Reading the interface of a minibinder against bacterial ribonuclease H

The binder covers a surface of bacterial ribonuclease H that runs from a methionine-bearing strand and its neighboring helices across to the C-terminal helix and tail, with nonpolar side chains set among several glutamates. The binder itself is a helical miniprotein of 63 residues.

Target sequence: MKKISLFCDGSSLGNPGSGGYCAILRFGSTERIVSGGMANATNNQMELLAVIEGLAALKEPCDVTLISDSSYVIKGINEWLDGWKRKNFAKVKNPEMWQRYLDVSKIHKVHGIWVRGHDGHAENEMCDKIAKEEATKIKLMES

Starting binder: VSPARRELRRIFREAGVSLFYPRGRARAARRLRRAFRKHGLPLSEARSDRAVFDALRKYLLAR

A model of the two together, with the target as the first chain:
């Protein structure tokens, strides 16, 4: 399996508000950027959407190291998801998004690593910038 | 803000993250098609829900 680094960040202008997300997929010296935006989004939704869309862009099963500053996303993947599945996502926030995560991740190995935001990680800083640019585009669409 | 723009913005905002689900995308696309027709706005003979959302984005970003 290819070993992929996946760097993710999400942002919203208001919570909820105009949202943007960015994922950077890195394999060796090759990078691919996936980004977009959404109206009426929370910060947590954009953080998770970055992961979903990043994984969905992979064309084959991969060994993925996910790097995110979102405790919601990292704890969801590493700690909470098994319990949520057992109760069929009863009373879970964003249940349809997490079910989509399961769909796009099932062929992959995914290991989450939490990083402190704004701590000098170049790829996460690039993701933050792009996510904010995408959120700004959504804001313009809503005005 | 025109009535057309106001309605299209409302549909876009209400859809939110549901656009990632086939059912949510389909529902929003149906609402958008009706709104485009209602307000006499051009919509390419849409072969797909994607074309409707491309038209929406184009319309809302134009001033």
């Amino acid at each position: 399996m290819k070993k992929i680094s996946l760097f993710c960040d999400g942002s919203s202008l208001g919570n909820p508000g105009s949202g943007g997300y960015c994922a950077i997929l890195r394999f060796g010296s090759t990078e691919r950027i996936v980004s977009g935006g959404m109206a009426n989004a929370t910060n947590n939704q954009m953080e998770l959407l970055a992961v979903i869309e990043g994984l969905a862009a992979l064309k084959e099963p991969c060994d993925v190291t996910l790097i995110s500053d979102s405790s919601y996303v990292i704890k969801g993947i590493n700690e909470w998801l098994d319990g949520w599945k057992r109760k069929n996502f009863a009373k879970v926030k964003n249940p349809e998004m997490w079910q989509r995560y399961l769909d796009v991740s099932k062929i992959h190995k995914v290991h989450g690593i939490w990083v402190r935001g704004h701590d000098g990680h170049a790829e996460n800083e690039m993701c933050d910038k792009i996510a904010k640019e995408e959120a700004t585009k959504i804001k313009l669409m809503e005005s | 803000v025109s009535p057309a723009r106001r309605e299209l913005r409302r549909i876009f905002r209400e859809a939110g993250v549901s656009l990632f689900y086939p059912r949510g995308r389909a529902r929003a696309a149906r609402r958008l098609r009706r709104a485009f027709r209602k307000h006499g706005l051009p919509l390419s003979e849409a072969r797909s829900d994607r074309a409707v959302f491309d038209a929406l984005r184009k319309y809302l970003l134009a001033r």

Nothing here is measured: the structures are predicted, and each effect reflects how the predicting model rates the interface.

At the start, the binder's first helix lies against the target's C-terminal end, the following loop reaches target M38 and M97, and the third helix rests on target M141. Mutations always refer to the binder. Each candidate is made from the incumbent, the best design so far, and compared with it.

The first candidate combines A55L and L60F in the third helix. A55 has no consistent contact with the target, while L60 rests against target M141. The pair ranks far worse, and no reliable binding arrangement emerges. Added bulk may disturb the binder's own packing or its fit to the target, but the two effects cannot be separated here.

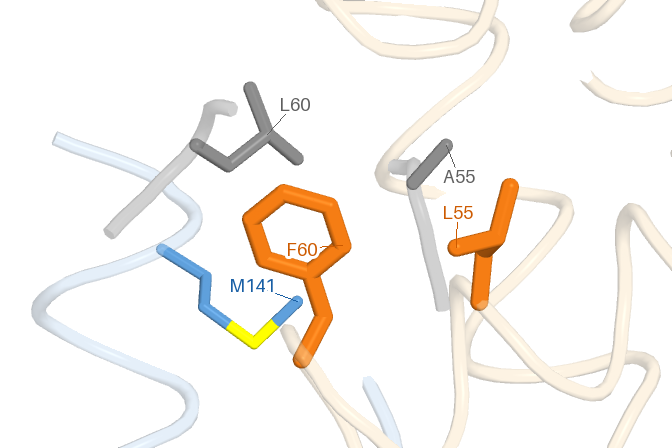
L60F and A55L overlaid on the earlier design's pose near target M141, with old side chains in gray, new ones in orange and target residues in blue. The close-ups each come from a single predicted structure, whose polar contacts are dashed; the text goes by what most predictions agree on, which may be fewer bonds.

Next come F12Y in the first helix and Y21W in the loop. F12 touches target A39, I138, M141 and E142; binder Y21 touches target E96 and M97 and hydrogen bonds to the latter's backbone. Predicted binding is reduced. The binder's placement becomes uncertain, so it is only a guess that the added hydroxyl or the larger ring fits poorly.

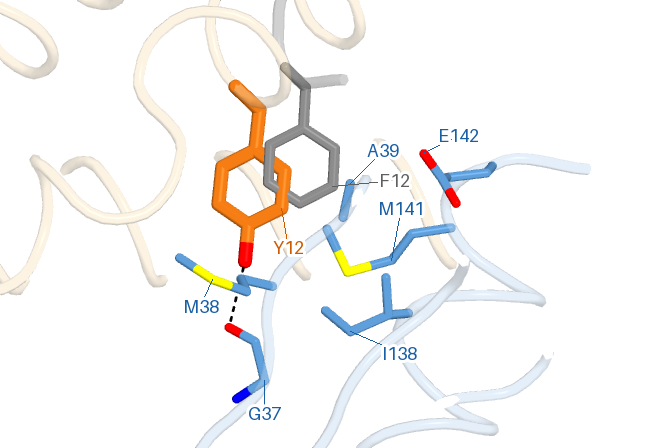
F12Y with target G37, M38, A39, I138, M141 and E142.

L19P replaces a loop leucine that lies on target M38. This candidate ranks worse and has no dependable pose. Proline restricts the backbone and removes an amide hydrogen, which may keep the loop from taking the shape it needs.

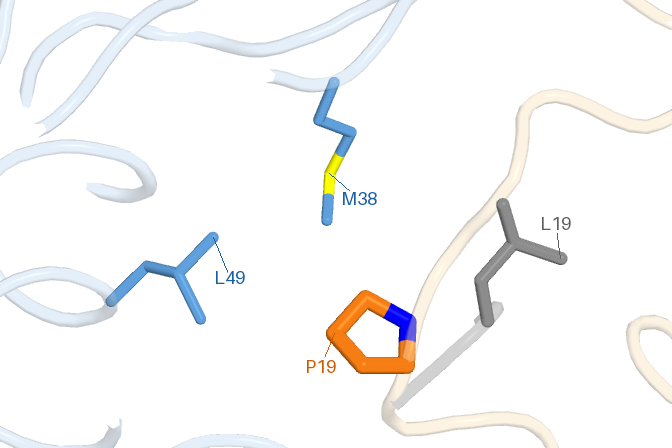
L19P beside target M38 and L49.

V17L and Y21L change the same loop. V17 contacts target M38, Q45 and M97, and binder Y21 sits against target E96 and M97. Together they are predicted to stabilize the complex greatly, and this candidate becomes the incumbent. L17 lies against target M38 and M97, while L21 meets target E96 and R100 without the tyrosine's hydrogen bond. Elsewhere, binder R13 gains a hydrogen bond to the backbone of target E142, and binder R57 forms a salt bridge with target E134, though it also nears the positive charge of target K137. Leucine plausibly suits both the methionines and the carbon stems of the charged residues, but neither mutation can claim the gain alone.

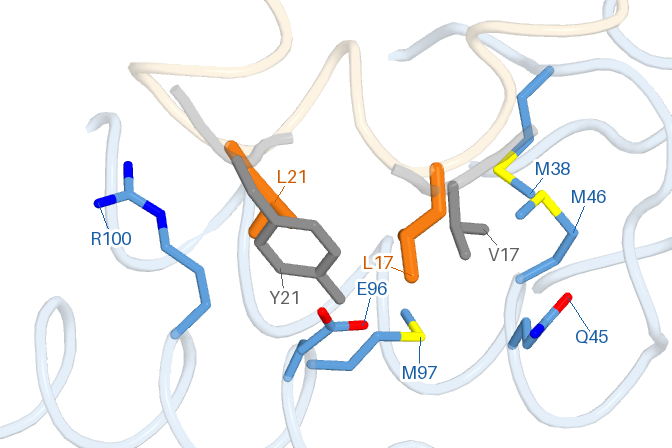
V17L and Y21L among target M38, Q45, M46, E96, M97 and R100.

With both leucines carried forward, L61Y alters a third-helix residue that now touches target K137 and M141. Predicted binding is sharply reduced. Y61 retains only target M141, and the recently gained interactions of binder R13 and R57 disappear. The larger ring may shift how the binder sits on the target's C-terminal helix.

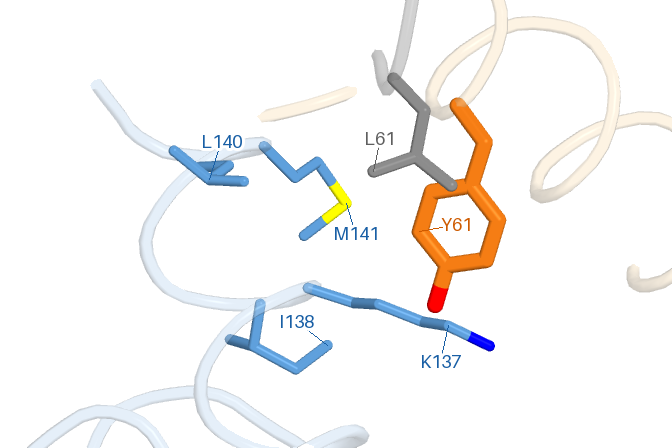
L61Y alongside target K137, I138, L140 and M141.

R9G and F20L come as a pair. R9, in the first helix, leans on target E142, and F20, in the loop, fits among target Y21, M38, L49 and E53. The result ranks far below the incumbent, with no trustworthy pose to inspect. Glycine could loosen the helix, and leucine could leave part of the ring's site unfilled.

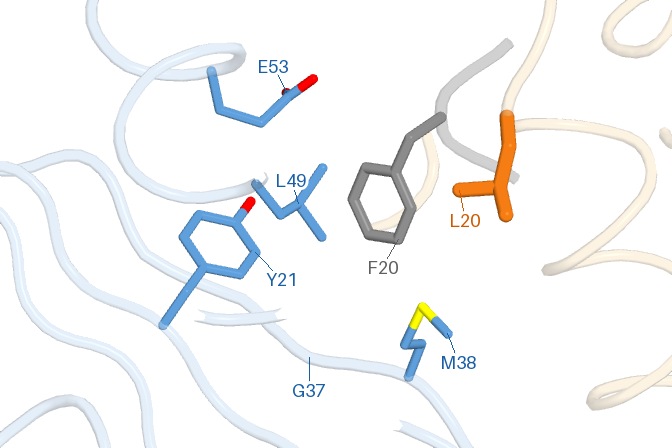
F20L superimposed on the earlier design's pose, with target Y21, G37, M38, L49 and E53.

Another candidate carries L60M and R63F. L60 contacts target M141, and the binder's terminal R63 hydrogen bonds to the backbone of target S143. The combination is predicted to destabilize the complex severely. M60 still reaches target M141, but F63 finds no lasting partner. Binder L56 replaces R57 against that methionine, and binder R5 gains a hydrogen bond to the backbone of target L140. Either the lost terminal bond or the rearranged packing could be responsible.

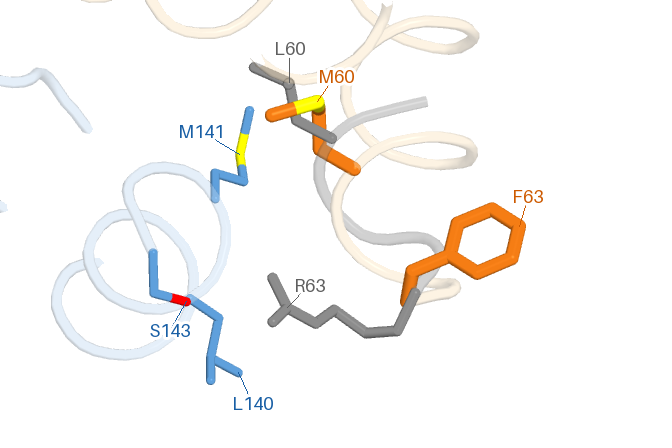
L60M and R63F near target L140, M141 and S143.

R13Y changes a first-helix arginine that engages target E142 through packing, a salt bridge and a hydrogen bond to its backbone, while the arginine's own backbone bonds to target N40. It ranks much worse. Y13 rests on target A39 and N40 with none of those polar interactions, and a bulky ring there apparently does not repay their loss.

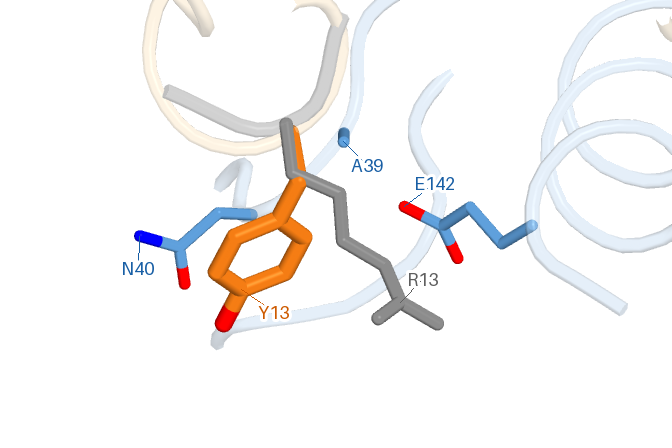
R13Y with target A39, N40 and E142.

R13P and L61R together replace that same arginine, by target N40 and E142, and the leucine against target K137 and M141. Predicted binding falls steeply, and the binder cannot be placed with confidence. Both are plausible causes: proline tends to disrupt helices, and R61 would bring positive charge toward the target's lysine.

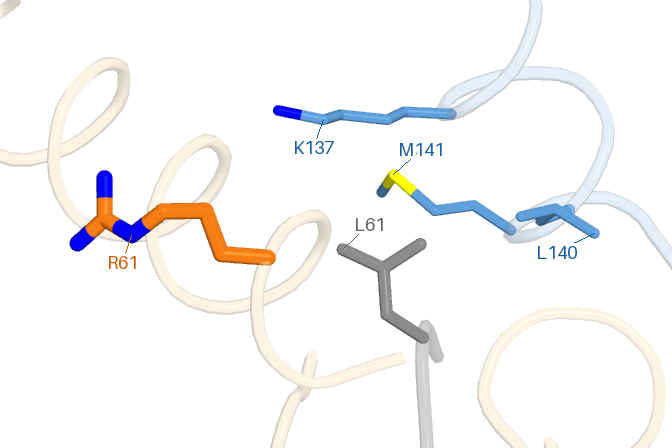
L61R overlaid on the earlier design's pose beside target K137, L140 and M141.

F12M swaps the ring that touches target A39, I138 and M141 for a flexible chain. On its own, it is predicted to destabilize the complex strongly. No clear pose remains. Since methionine is also nonpolar, the site seems to depend on the size and rigid shape of phenylalanine.

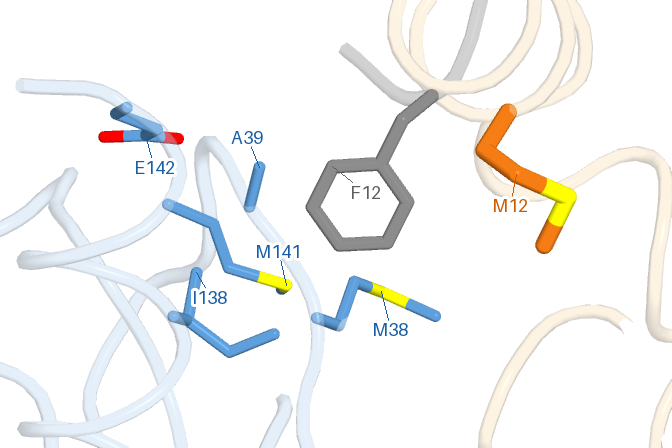
F12M among target M38, A39, I138, M141 and E142.

R9N and L61F alter the contacts with target E142 and with target K137 and M141, respectively. This candidate ranks far worse, and its docking is unresolved. A poor fit for a ring at binder position 61 would agree with L61Y, although the short asparagine, a weak helix former, may also contribute.

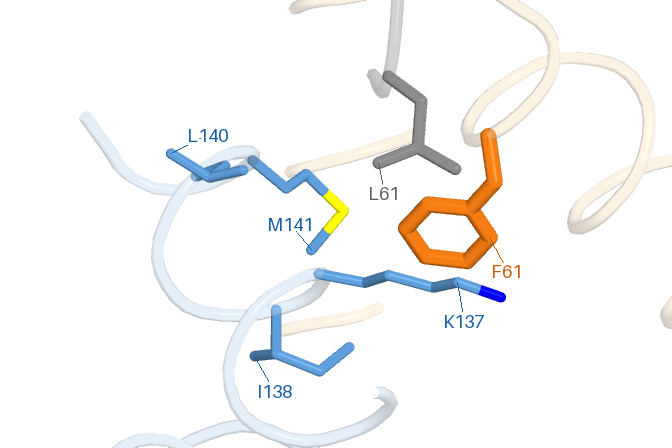
L61F next to target K137, I138, L140 and M141.

R13Q puts a neutral amide in place of the arginine paired with target E142. Predicted binding is reduced. Q13 keeps the backbone bond to target N40 and both touches and hydrogen bonds to target E142, but the salt bridge is gone, as is the one between binder R57 and target E134. Preserving some polar contacts may explain why it costs less than tyrosine.

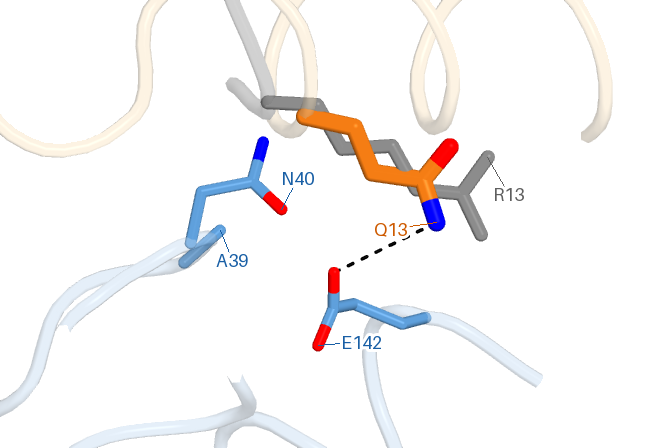
R13Q near target A39, N40 and E142.

L60F now appears alone, replacing the leucine on target M141. The ranking is far worse, with no convincing arrangement of the two chains. Phenylalanine at this position is therefore enough to harm the prediction for this incumbent, perhaps because the ring cannot nestle against the methionine as leucine does.

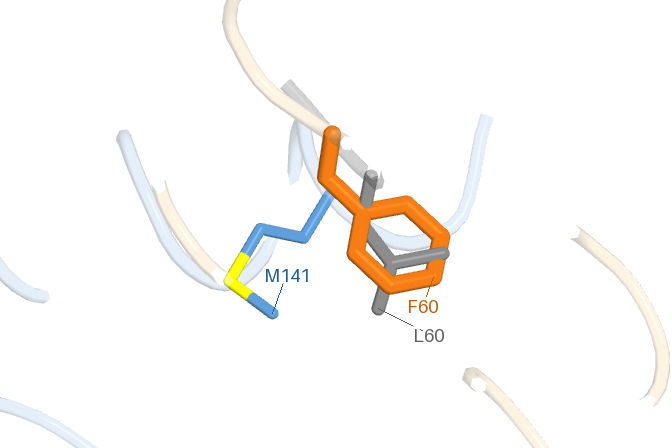
L60F beside target M141.

L61N puts a small polar residue where leucine meets target K137 and M141. A large destabilization of the complex is predicted, and the binding mode becomes unclear. Taken with L61Y, this suggests that the position needs both nonpolar character and roughly the shape of leucine.

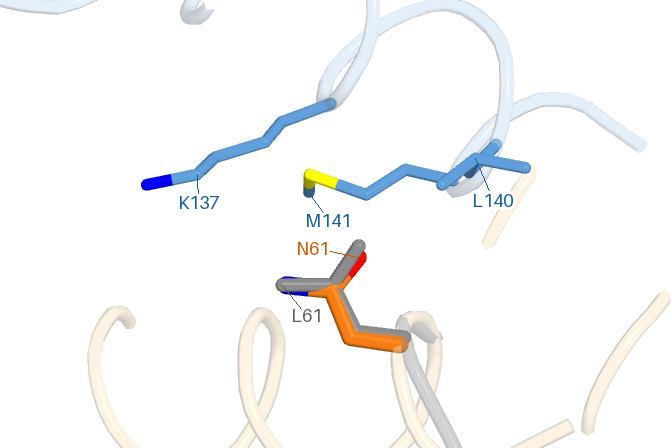
L61N superimposed on the earlier design's pose, with target K137, L140 and M141.

R13V substitutes a short, branched side chain for the arginine that interacts with target N40 and E142. Predicted binding is improved, and V13 joins L17 and L21 in the incumbent. The valine simply rests on target A39, with the hydrogen bonds and salt bridge gone. A compact nonpolar group may fit beside that alanine better than bulky tyrosine or polar glutamine, and an exposed salt bridge can be worth little against competition from water. The contacts alone do not fully explain the gain.

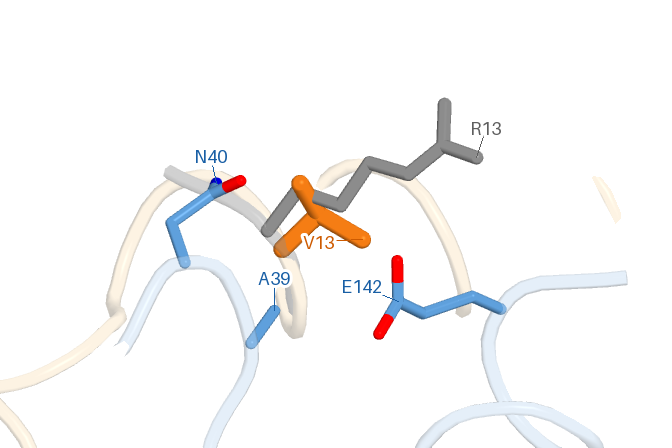
R13V with target A39, N40 and E142.

On this background, F12Y and F20S change two rings. F12 touches target I138 and M141, and F20 contacts target Y21, G37, M38, L49 and E53. The pair ranks much worse and yields no reliable pose. Both mutations add polarity at largely nonpolar contacts, and serine also removes most of a side chain, so either could account for the loss.

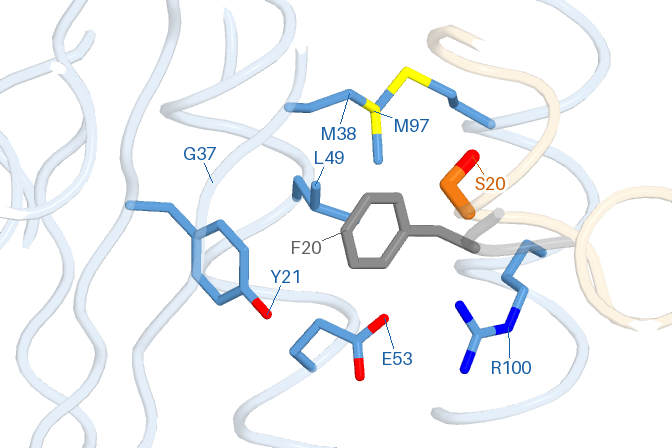
F20S with target Y21, G37, M38, L49, E53, M97 and R100.

V13R and L17T restore arginine where valine touches target A39 and put threonine where leucine meets target M38 and M97. Predicted binding is greatly reduced. R13 returns to target E142, while T17 touches target M38 and A41 but not M97. Binder F20 loses target Y21 and E53, and binder L21 loses target R100. The reversion probably costs something, and the thinner loop contacts suggest that threonine adds to it.

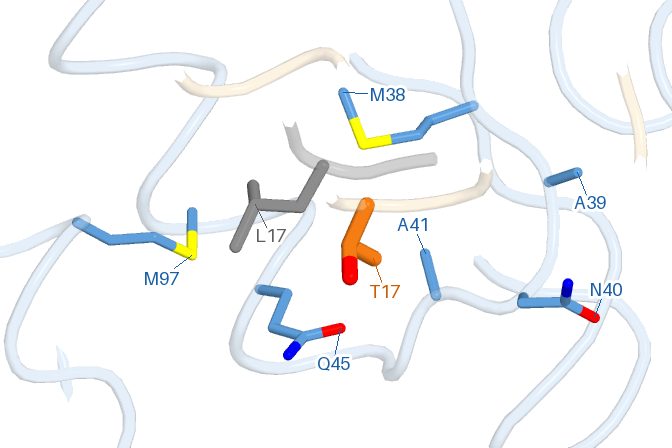
L17T among target M38, A39, N40, A41, Q45 and M97.

L17S changes only the leucine on target M38 and M97. It is predicted to destabilize the complex substantially. S17 merely grazes target M38, A39 and Q45; binder V13 loses target A39, and binder F20 again loses target Y21 and E53. New contacts, including binder L19 on target M38, do not compensate. L17 seems to help seat its neighbors as well as cover the methionines.

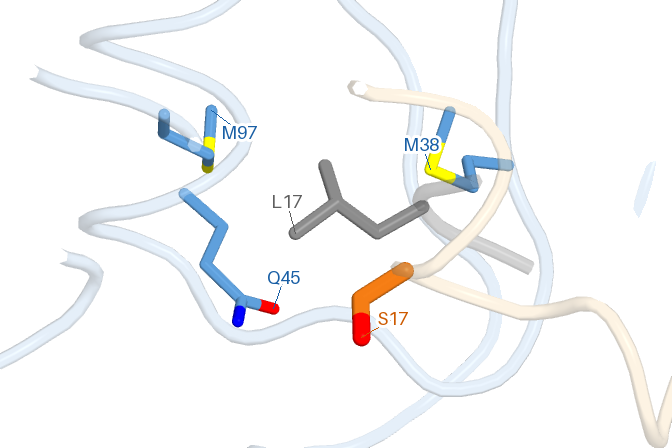
L17S near target M38, Q45 and M97.

V13R and L21A replace the valine on target A39 and the leucine on target E96 and R100. This candidate ranks far worse than the incumbent. R13 recovers its salt bridge with target E142, but A21 makes no persistent contact, and binder F20 loses target Y21, L49 and E53. Alanine may be too short to hold this end of the loop in place, though its effect is mixed with that of the reversion.

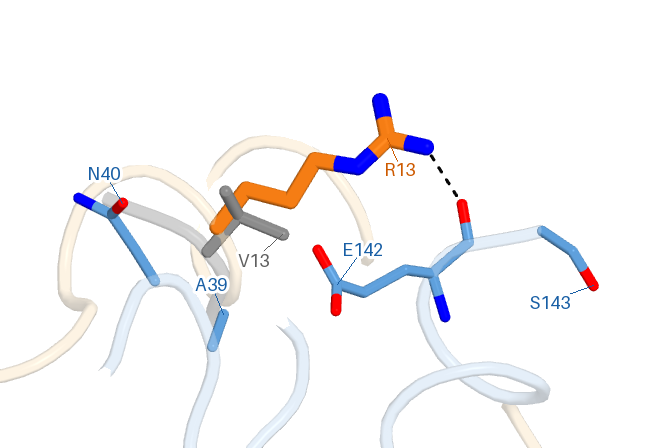
V13R beside target A39, N40, E142 and S143.

The best design overall carries R13V, V17L and Y21L. It ranks far better than the start, and its interface is predicted with confidence.

Final binder: VSPARRELRRIFVEAGLSLFLPRGRARAARRLRRAFRKHGLPLSEARSDRAVFDALRKYLLAR

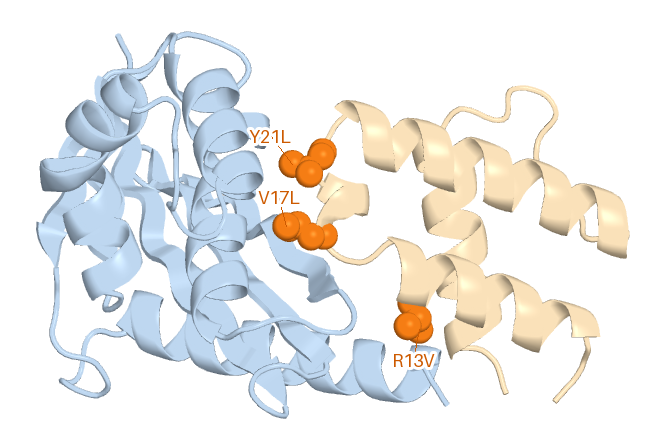
The whole final complex, with the target in pale blue, the binder in pale orange and the side chains that differ from the start as orange spheres.

For this target, the predictions favor closely sized nonpolar side chains across two patches. In the binder's loop, that means leucine at 17 over target M38 and M97, phenylalanine at 20 among target Y21, G37, M38, L49 and E53, and leucine at 21 against target E96 and R100. The evidence for positions 20 and 21 comes only from paired mutations. On the target's C-terminal helix, they favor binder F12, L60 and L61 gathered around target M141, with a compact valine at binder position 13 on nearby target A39. Binder R5, R9 and R57 line the edge at target S143, E142 and E134, respectively, although their individual value is untested.

The predictions argue against aromatic rings at binder positions 13, 60 and 61, small polar residues at 17 and 61, methionine in place of the ring at 12, and proline at 19. They favor a good nonpolar fit at 13 even at the price of a salt bridge.